A binder for this site on a DUF1491 domain-containing protein from Hyphomicrobiales faces a mixed chemical problem. The surface combines a helix bearing both greasy side chains and arginines, a partly hydrophobic N-terminal segment, and loops rich in aspartate.

Target sequence: MRLKAGIWVSAYLRRCAVEGAYATLRRRGAEEAGAIFVVIDCLDGRQALFGPAPQSEISDDGIDRLWTRMHAEDWLDGLAVSTRLQREMAFDPDIWIVDVEDRAGRNFLDLAPGA

Starting minibinder, 93 residues: MEEEEKLRKFLEYAEKIRKIKEEIVELYRLIDEGKVEEAKEKIRKVGREAYRLLYNVPPEVEELPEDLLDFLEDQFVDIFLRLMELKRRAREQ

Predicted starting complex, target first:
Amino acid sequence: MRLKAGIWVSAYLRRCAVEGAYATLRRRGAEEAGAIFVVIDCLDGRQALFGPAPQSEISDDGIDRLWTRMHAEDWLDGLAVSTRLQREMAFDPDIWIVDVEDRAGRNFLDLAPGA
Amino acid sequence: MEEEEKLRKFLEYAEKIRKIKEEIVELYRLIDEGKVEEAKEKIRKVGREAYRLLYNVPPEVEELPEDLLDFLEDQFVDIFLRLMELKRRAREQ
Repeated sequence: MRLKAGIWVSAYLRRCAVEGAYATLRRRGAEEAGAIFVVIDCLDGRQALFGPAPQSEISDDGIDRLWTRMHAEDWLDGLAVSTRLQREMAFDPDIWIVDVEDRAGRNFLDLAPGA
Repeated sequence: MEEEEKLRKFLEYAEKIRKIKEEIVELYRLIDEGKVEEAKEKIRKVGREAYRLLYNVPPEVEELPEDLLDFLEDQFVDIFLRLMELKRRAREQ
């Protein structure tokens, strides 16, 4: 399901803008296989990191991408998120990173059950 | 003549994209009519159709100038944006 990740990211950025959240692409990854990570920044020191849910790796059409919070805490500070992303980039240099700024902490993602 | 053939292939490809957009308009109507379960199934079908079209770009179209290729990419971005919205609406109803 290797829809080109750039298409998904572009659609997601537009989705955030329609909802009034400011979203930007921090890091371009590989179009064919790059995992996409999304950082939610509440602009008050709270952040959250979302990554692909294990089950969404099975979807073959990209519109069923599911996401999971990559940490047990509801929120992390920016250093914790940055540290986790550095580890992800070290193990997979092909990842994409999207930043979303929204004071209410909205993520606009389709979350996996229990996420 | 080679350029004329490339234009013809582009227009044929663009017509397939336009038909997908027409299907998306019908999906919005299905949601508005409360036919949510029917809409869910068709969203996935339209998404697969769009993926197949994106993966099967004719070689003649791939050789077109960058601005025409950017136009095609923008159409797919719009398509997948709308499919994301439709999926969310169907799930929330």

The binder's helix 4 lies along the target helix around A11, R14 and R15, while its helix 2 meets the target's N-terminus and the loop around D61. All structures and binding outcomes here are computational estimates, and none has been measured. Mutations are always in the binder, and each mutant is compared with the baseline, the best design up to that point.

## Mutant 1: L54F, F80V

L54 in helix 2 touches target L3, and F80 in helix 4 touches target I7 and I63. The pair is predicted to be neutral, so the baseline stays. F54 finds no lasting partner, V80 meets target L3 and A11, and binder K87 loses its hydrogen bond to the I63 backbone. This patch seems to allow some hydrophobic repacking.

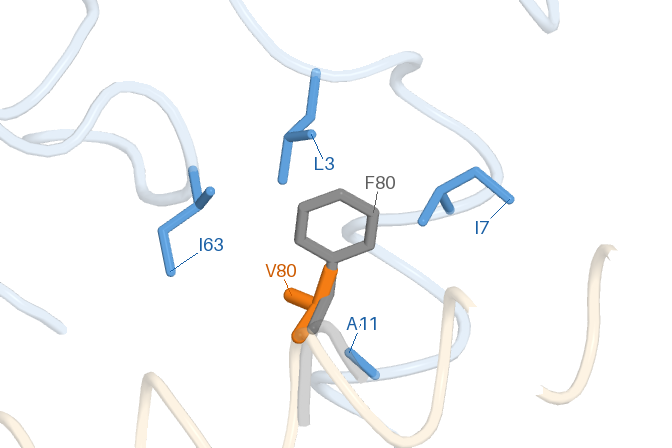
F80V with target L3, I7, A11 and I63; close-ups show the old side chain in gray, the new in orange and target residues in blue. The close-ups each come from a single predicted structure, whose polar contacts are dashed; the discussion ignores those that don't recur across predictions.

## Mutant 2: R44L, Y55R

In helix 2, R44 forms a salt bridge with target D64, and Y55 hydrogen-bonds to the target's L3 backbone. The score is about level, and neither mutation is kept. L44 only grazes the acidic loop, R55 rests on target M1, and binder Y51 gains a hydrogen bond to the R2 backbone, which may offset the losses.

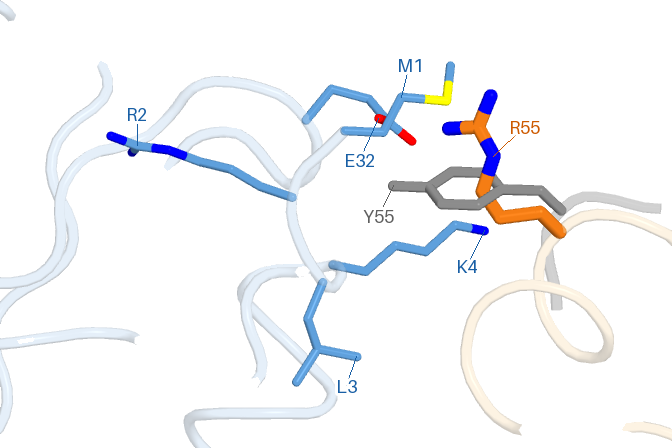
Y55R with target M1, R2, L3, K4 and E32.

## Mutant 3: R44K, L81I

R44 pairs with target D64, while L81 in helix 4 lies against target R14 and R15. This mutant is inferior by the score and is dropped. It yields no reliable bound model. Since lysine preserves the charge, I suspect the isoleucine, whose branching near the backbone may fit poorly against the target helix.

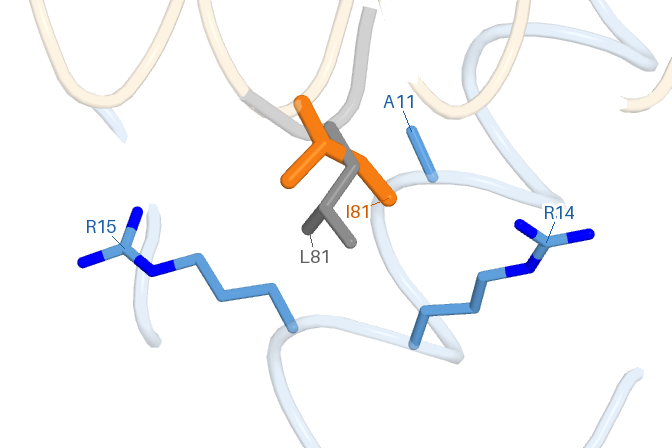
L81I with target A11, R14 and R15.

## Mutant 4: R44G, L81I

Glycine replaces the D64 partner, and isoleucine again replaces the leucine beside target R14 and R15. The combination is predicted to diminish binding and is discarded. Docking is again uncertain. The shared L81I is the likelier cause, as mutant 2 tolerates losing R44, but it is not isolated.

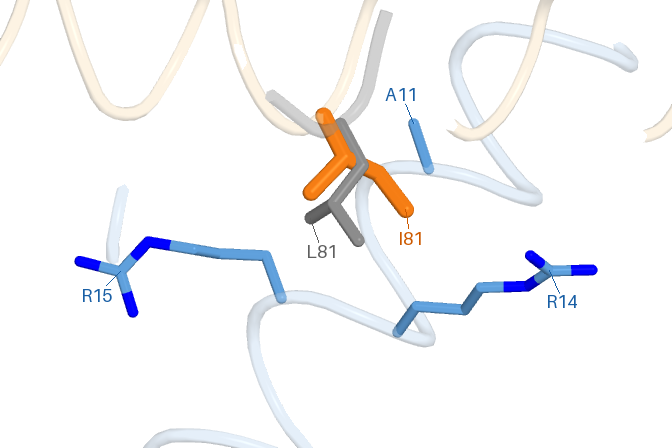
L81I with target A11, R14 and R15.

## Mutant 5: Y55R, D78E

Y55 binds the target's L3 backbone, and D78 in helix 4 just brushes target R14. Predicted binding is essentially unchanged, as is the baseline. E78 reaches R14 for a salt bridge, but R55 sits near the positive target K4. The effects may cancel, or both may be small.

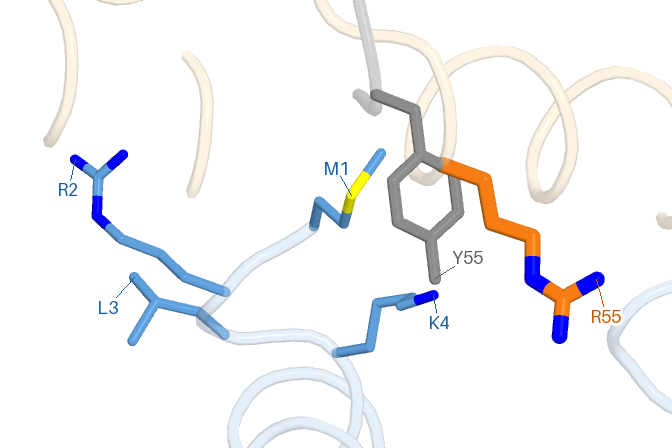
Y55R with target M1, R2, L3 and K4.

## Mutant 6: Y55N, D74M

Y55 holds its backbone hydrogen bond, and D74 in helix 4 forms a salt bridge with target R14. Together the mutations are predicted to be deleterious, and they are set aside. The model gives no trustworthy placement. Methionine leaves R14 without a polar partner here and asparagine has less reach than tyrosine, so either could be responsible.

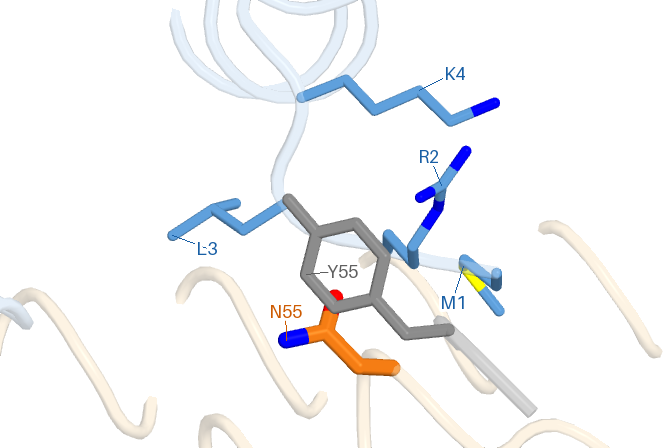
Y55N with target M1, R2, L3 and K4.

## Mutant 7: D74E, L81Q

D74 pairs with target R14, and L81 presses against R14 and R15. This mutant is far superior by the score and becomes the baseline. E74 retains the salt bridge, while Q81 contacts both arginines, adds target A11 and hydrogen-bonds to R15. Binder Y51 gains target M1 and R2, and E85 gains R15, though V77 and F80 leave I7.

Glutamine plausibly suits arginine, which has a greasy stem and a polar tip, and glutamate's extra length may ease the pairing with R14. The credit cannot be divided between them.

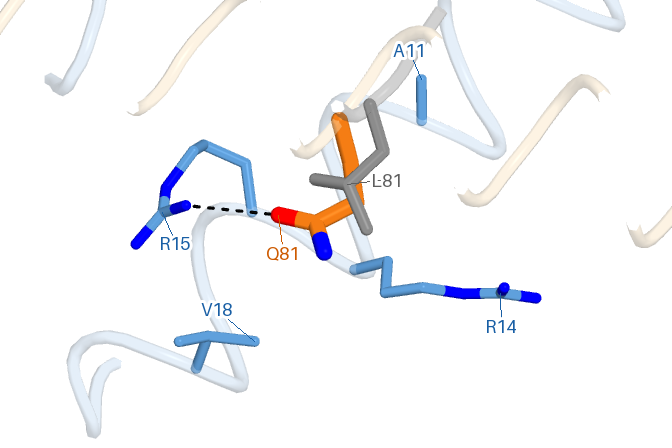
L81Q with target A11, R14, R15 and V18.

## Mutant 8: E74Q

E74 makes the salt bridge to target R14. Removing its charge is predicted to be neutral, so glutamate stays. Q74 hydrogen-bonds to the same arginine, suggesting that a polar partner of this length is enough.

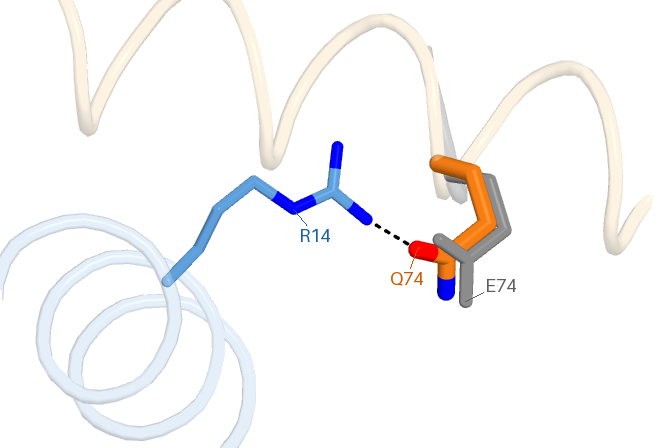
E74Q with target R14.

## Mutant 9: R52N, V57A

Neither R52 in helix 2 nor V57 in the following loop touches the target consistently. The pair is predicted to boost binding, and both mutations join the baseline. N52 skims target M1, and A57 stays clear of the interface. These contacts do not explain the gain.

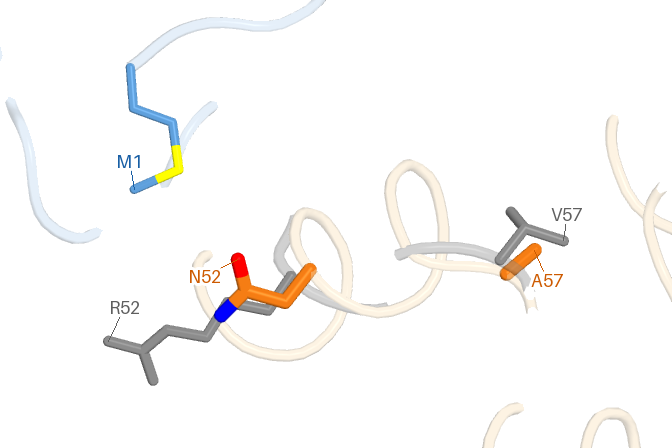
R52N and V57A with target M1.

## Mutant 10: M84L

M84 in helix 4 nestles among target W8, A11, Y12 and R15. Leucine is predicted to be strongly deleterious, and methionine is retained. L84 reaches only A11. Methionine's long, flexible, unbranched chain probably fills a recess that an equally greasy but shorter, forked one cannot.

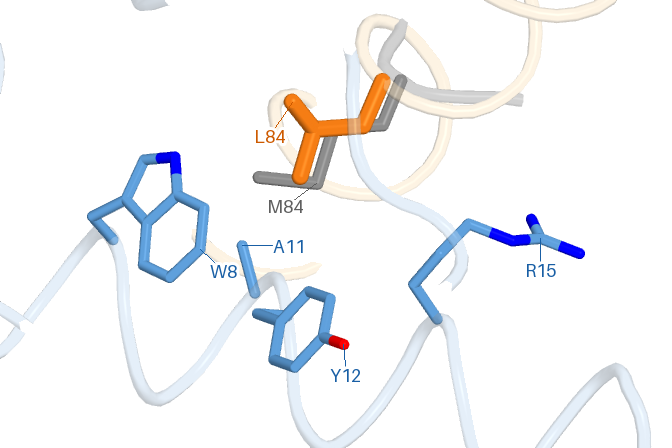
M84L with target W8, A11, Y12 and R15.

## Mutant 11: I43V, Y51L

In helix 2, I43 has no persistent target contact, while Y51 covers target M1, R2, L3 and G62. The score hardly moves, and the baseline stands. V43 brushes target I63, L51 keeps R2, L3 and G62, and binder Y55 picks up M1. Hydrophobic bulk at 51 seems to matter more than the ring itself.

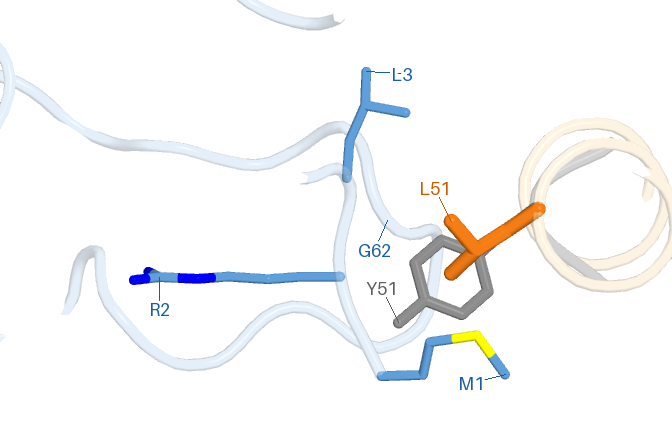
Y51L with target M1, R2, L3 and G62.

## Mutant 12: L54Q

In the current baseline, L54 leans on target I7. The mutant is far inferior by the score and is rejected. Q54 touches I7 and K4, but binder Y55 loses its hydrogen bond, now to the K4 backbone. A polar amide likely sits badly in this greasy spot and disturbs its neighbor, which fits the earlier tolerance of phenylalanine.

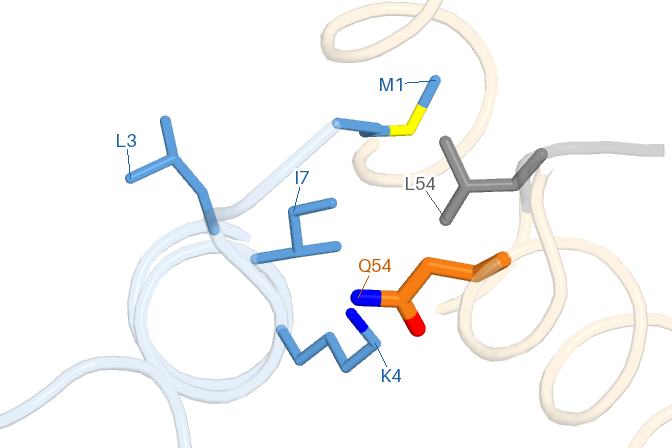
L54Q with target M1, L3, K4 and I7.

## Mutant 13: R44K, R91V

R44 now lacks a regular partner, whereas R91 in helix 4 forms a salt bridge with target D110. Binding is predicted to diminish, so both arginines remain. K44 only skirts target D61, and V91 loses touch with the target. The missing D110 bridge is the more plausible cause.

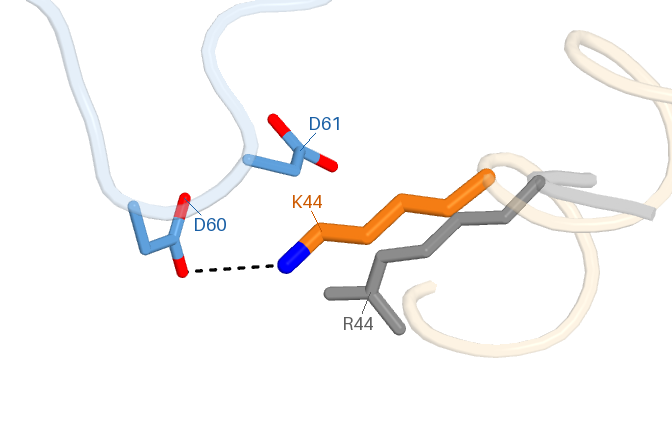
R44K with target D60 and D61.

## Mutant 14: Y55M, V77A

Y55 lies on target L3 and K4 and bonds to the K4 backbone, while V77 in helix 4 fits against target S10, A11 and R14. The prediction is strongly deleterious, and neither is adopted. No dependable complex emerges. Alanine may leave a central gap and methionine lacks tyrosine's hydroxyl, but their effects cannot be separated.

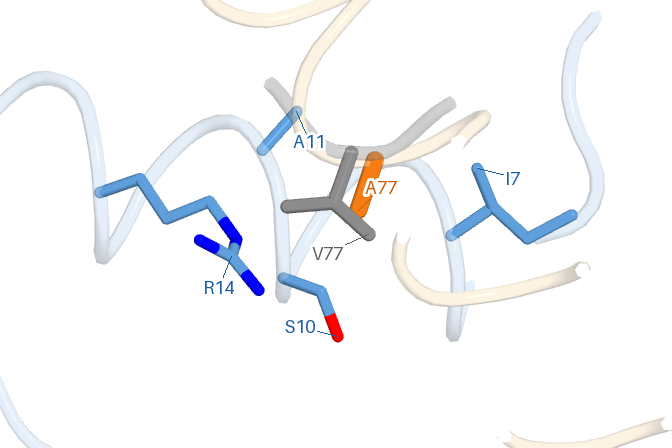
V77A with target I7, S10, A11 and R14.

## Mutant 15: R44M

R44 has no sustained target contact in this baseline. Methionine is predicted to be neutral and is not carried forward. M44 makes only glancing contact with target D61. The charge looks dispensable, which strengthens the case against R91V in mutant 13.

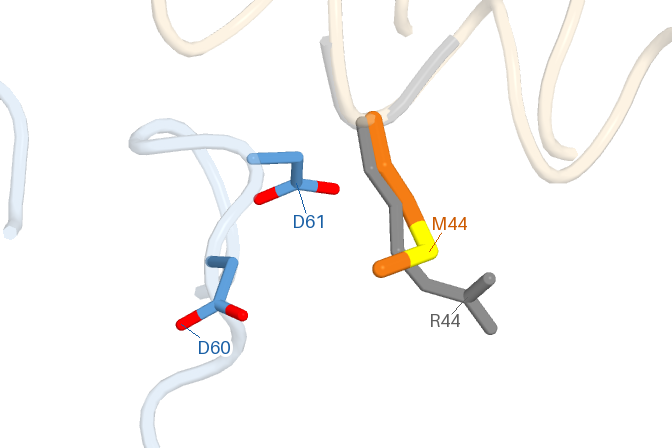
R44M with target D60 and D61.

## Mutant 16: Y51G, E85W

Y51 spans target M1, R2, L3 and G62, while E85 in helix 4 touches target R15 near the like-charged E19. The pair is predicted to diminish binding sharply and is abandoned. G51 retains only a trace of contact with M1, W85 still touches R15, and binder V77 loses A11. Glycine removes packing and can destabilize a helix, making it the main suspect, though tryptophan may contribute.

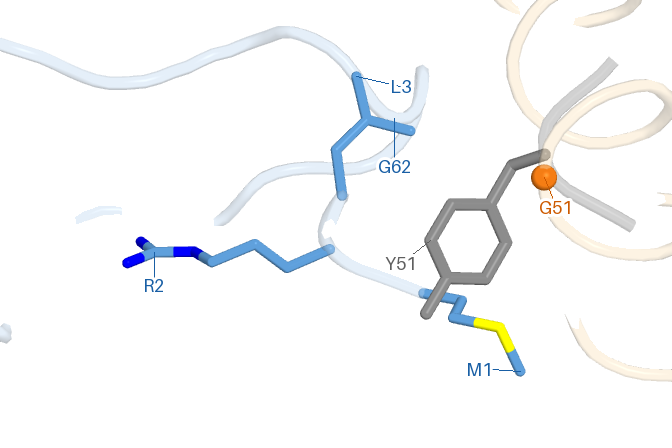
Y51G with target M1, R2, L3 and G62.

## Mutant 17: F80I, M84F

F80 contacts target L3, I7 and I63, and M84 contacts W8, A11, Y12 and R15. By the score this mutant is greatly inferior, so the baseline holds. Its bound position is unresolved. Given the tolerated F80V and costly M84L, a rigid ring probably misfits the methionine's recess, though F80I is not cleared.

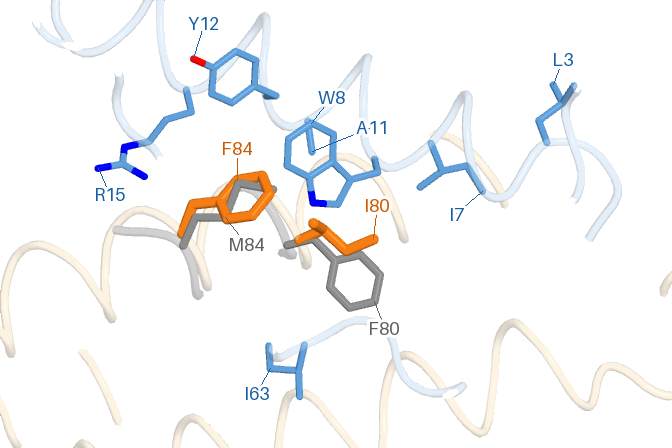
M84F and F80I with target L3, I7, W8, A11, Y12, R15 and I63.

## Mutant 18: R88E

R88 in helix 4 rests against target F108. Reversing its charge is predicted to be beneficial, and E88 enters the baseline. It forms a salt bridge with target R15, while binder R44 gains contact with D61. R88 sat near R15 in the starting model, so attraction likely replaces repulsion.

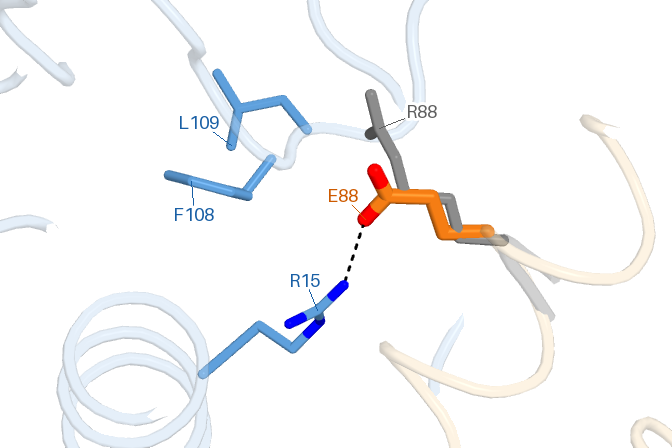
R88E with target R15, F108 and L109.

## Mutant 19: Q81G, E85K

Q81 packs against target A11, R14 and R15, and E85 touches R15 close to E19. A large drop in binding is predicted, and both mutations are rejected. K85 gains a salt bridge with target E19, but G81 hardly reaches A11 and R15, and binder V77 loses A11. Lost central packing probably outweighs the new bridge, though lysine beside R15 may also cost something.

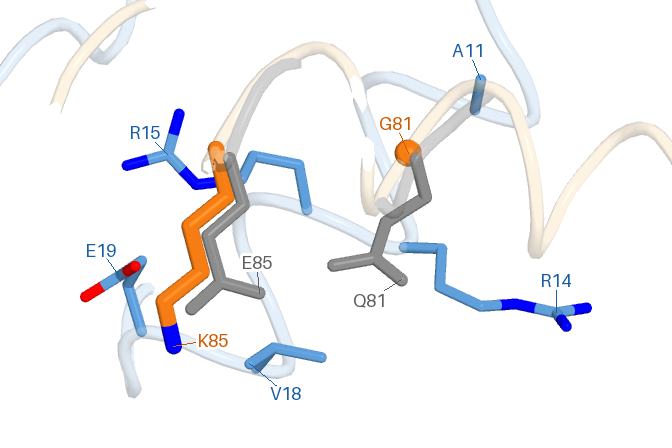
Q81G and E85K with target A11, R14, R15, V18 and E19.

## What this target wants

The best design carries R52N, V57A, D74E, L81Q and R88E. It is far superior to the start by the score, with a confidently modelled interface.

Final sequence: MEEEEKLRKFLEYAEKIRKIKEEIVELYRLIDEGKVEEAKEKIRKVGREAYNLLYNAPPEVEELPEDLLDFLEEQFVDIFQRLMELKERAREQ

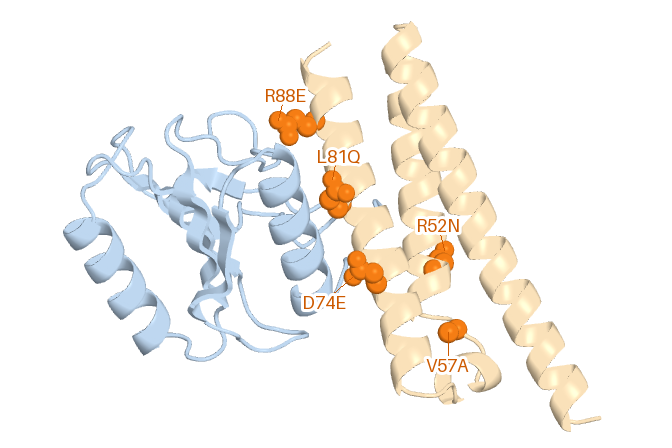
The final complex, with the target in pale blue, the binder in pale orange and side chains that differ from the start as orange spheres.

The predictions favor a closely fitted helix 4, with methionine at 84 against target W8 and Y12, valine at 77, a hydrophobic residue at 80 and glutamine at 81. Around that core they favor glutamate or glutamine at 74 for target R14, glutamate at 88 for R15, and basic K87 and R91 facing D110.

On helix 2, they favor bulk at 51 over the target's N-terminus and a hydrophobic residue at 54, although L54 has no steady target contact in the final model. Y55 supplies a backbone hydrogen bond, but arginine is tolerated there, and position 44 appears permissive.

The clearest changes to avoid are leucine at 84 and glutamine at 54. Paired mutations also argue, less directly, against glycine at 51 or 81, isoleucine at 81, alanine at 77, phenylalanine at 84 and nonpolar residues at 74 or 91.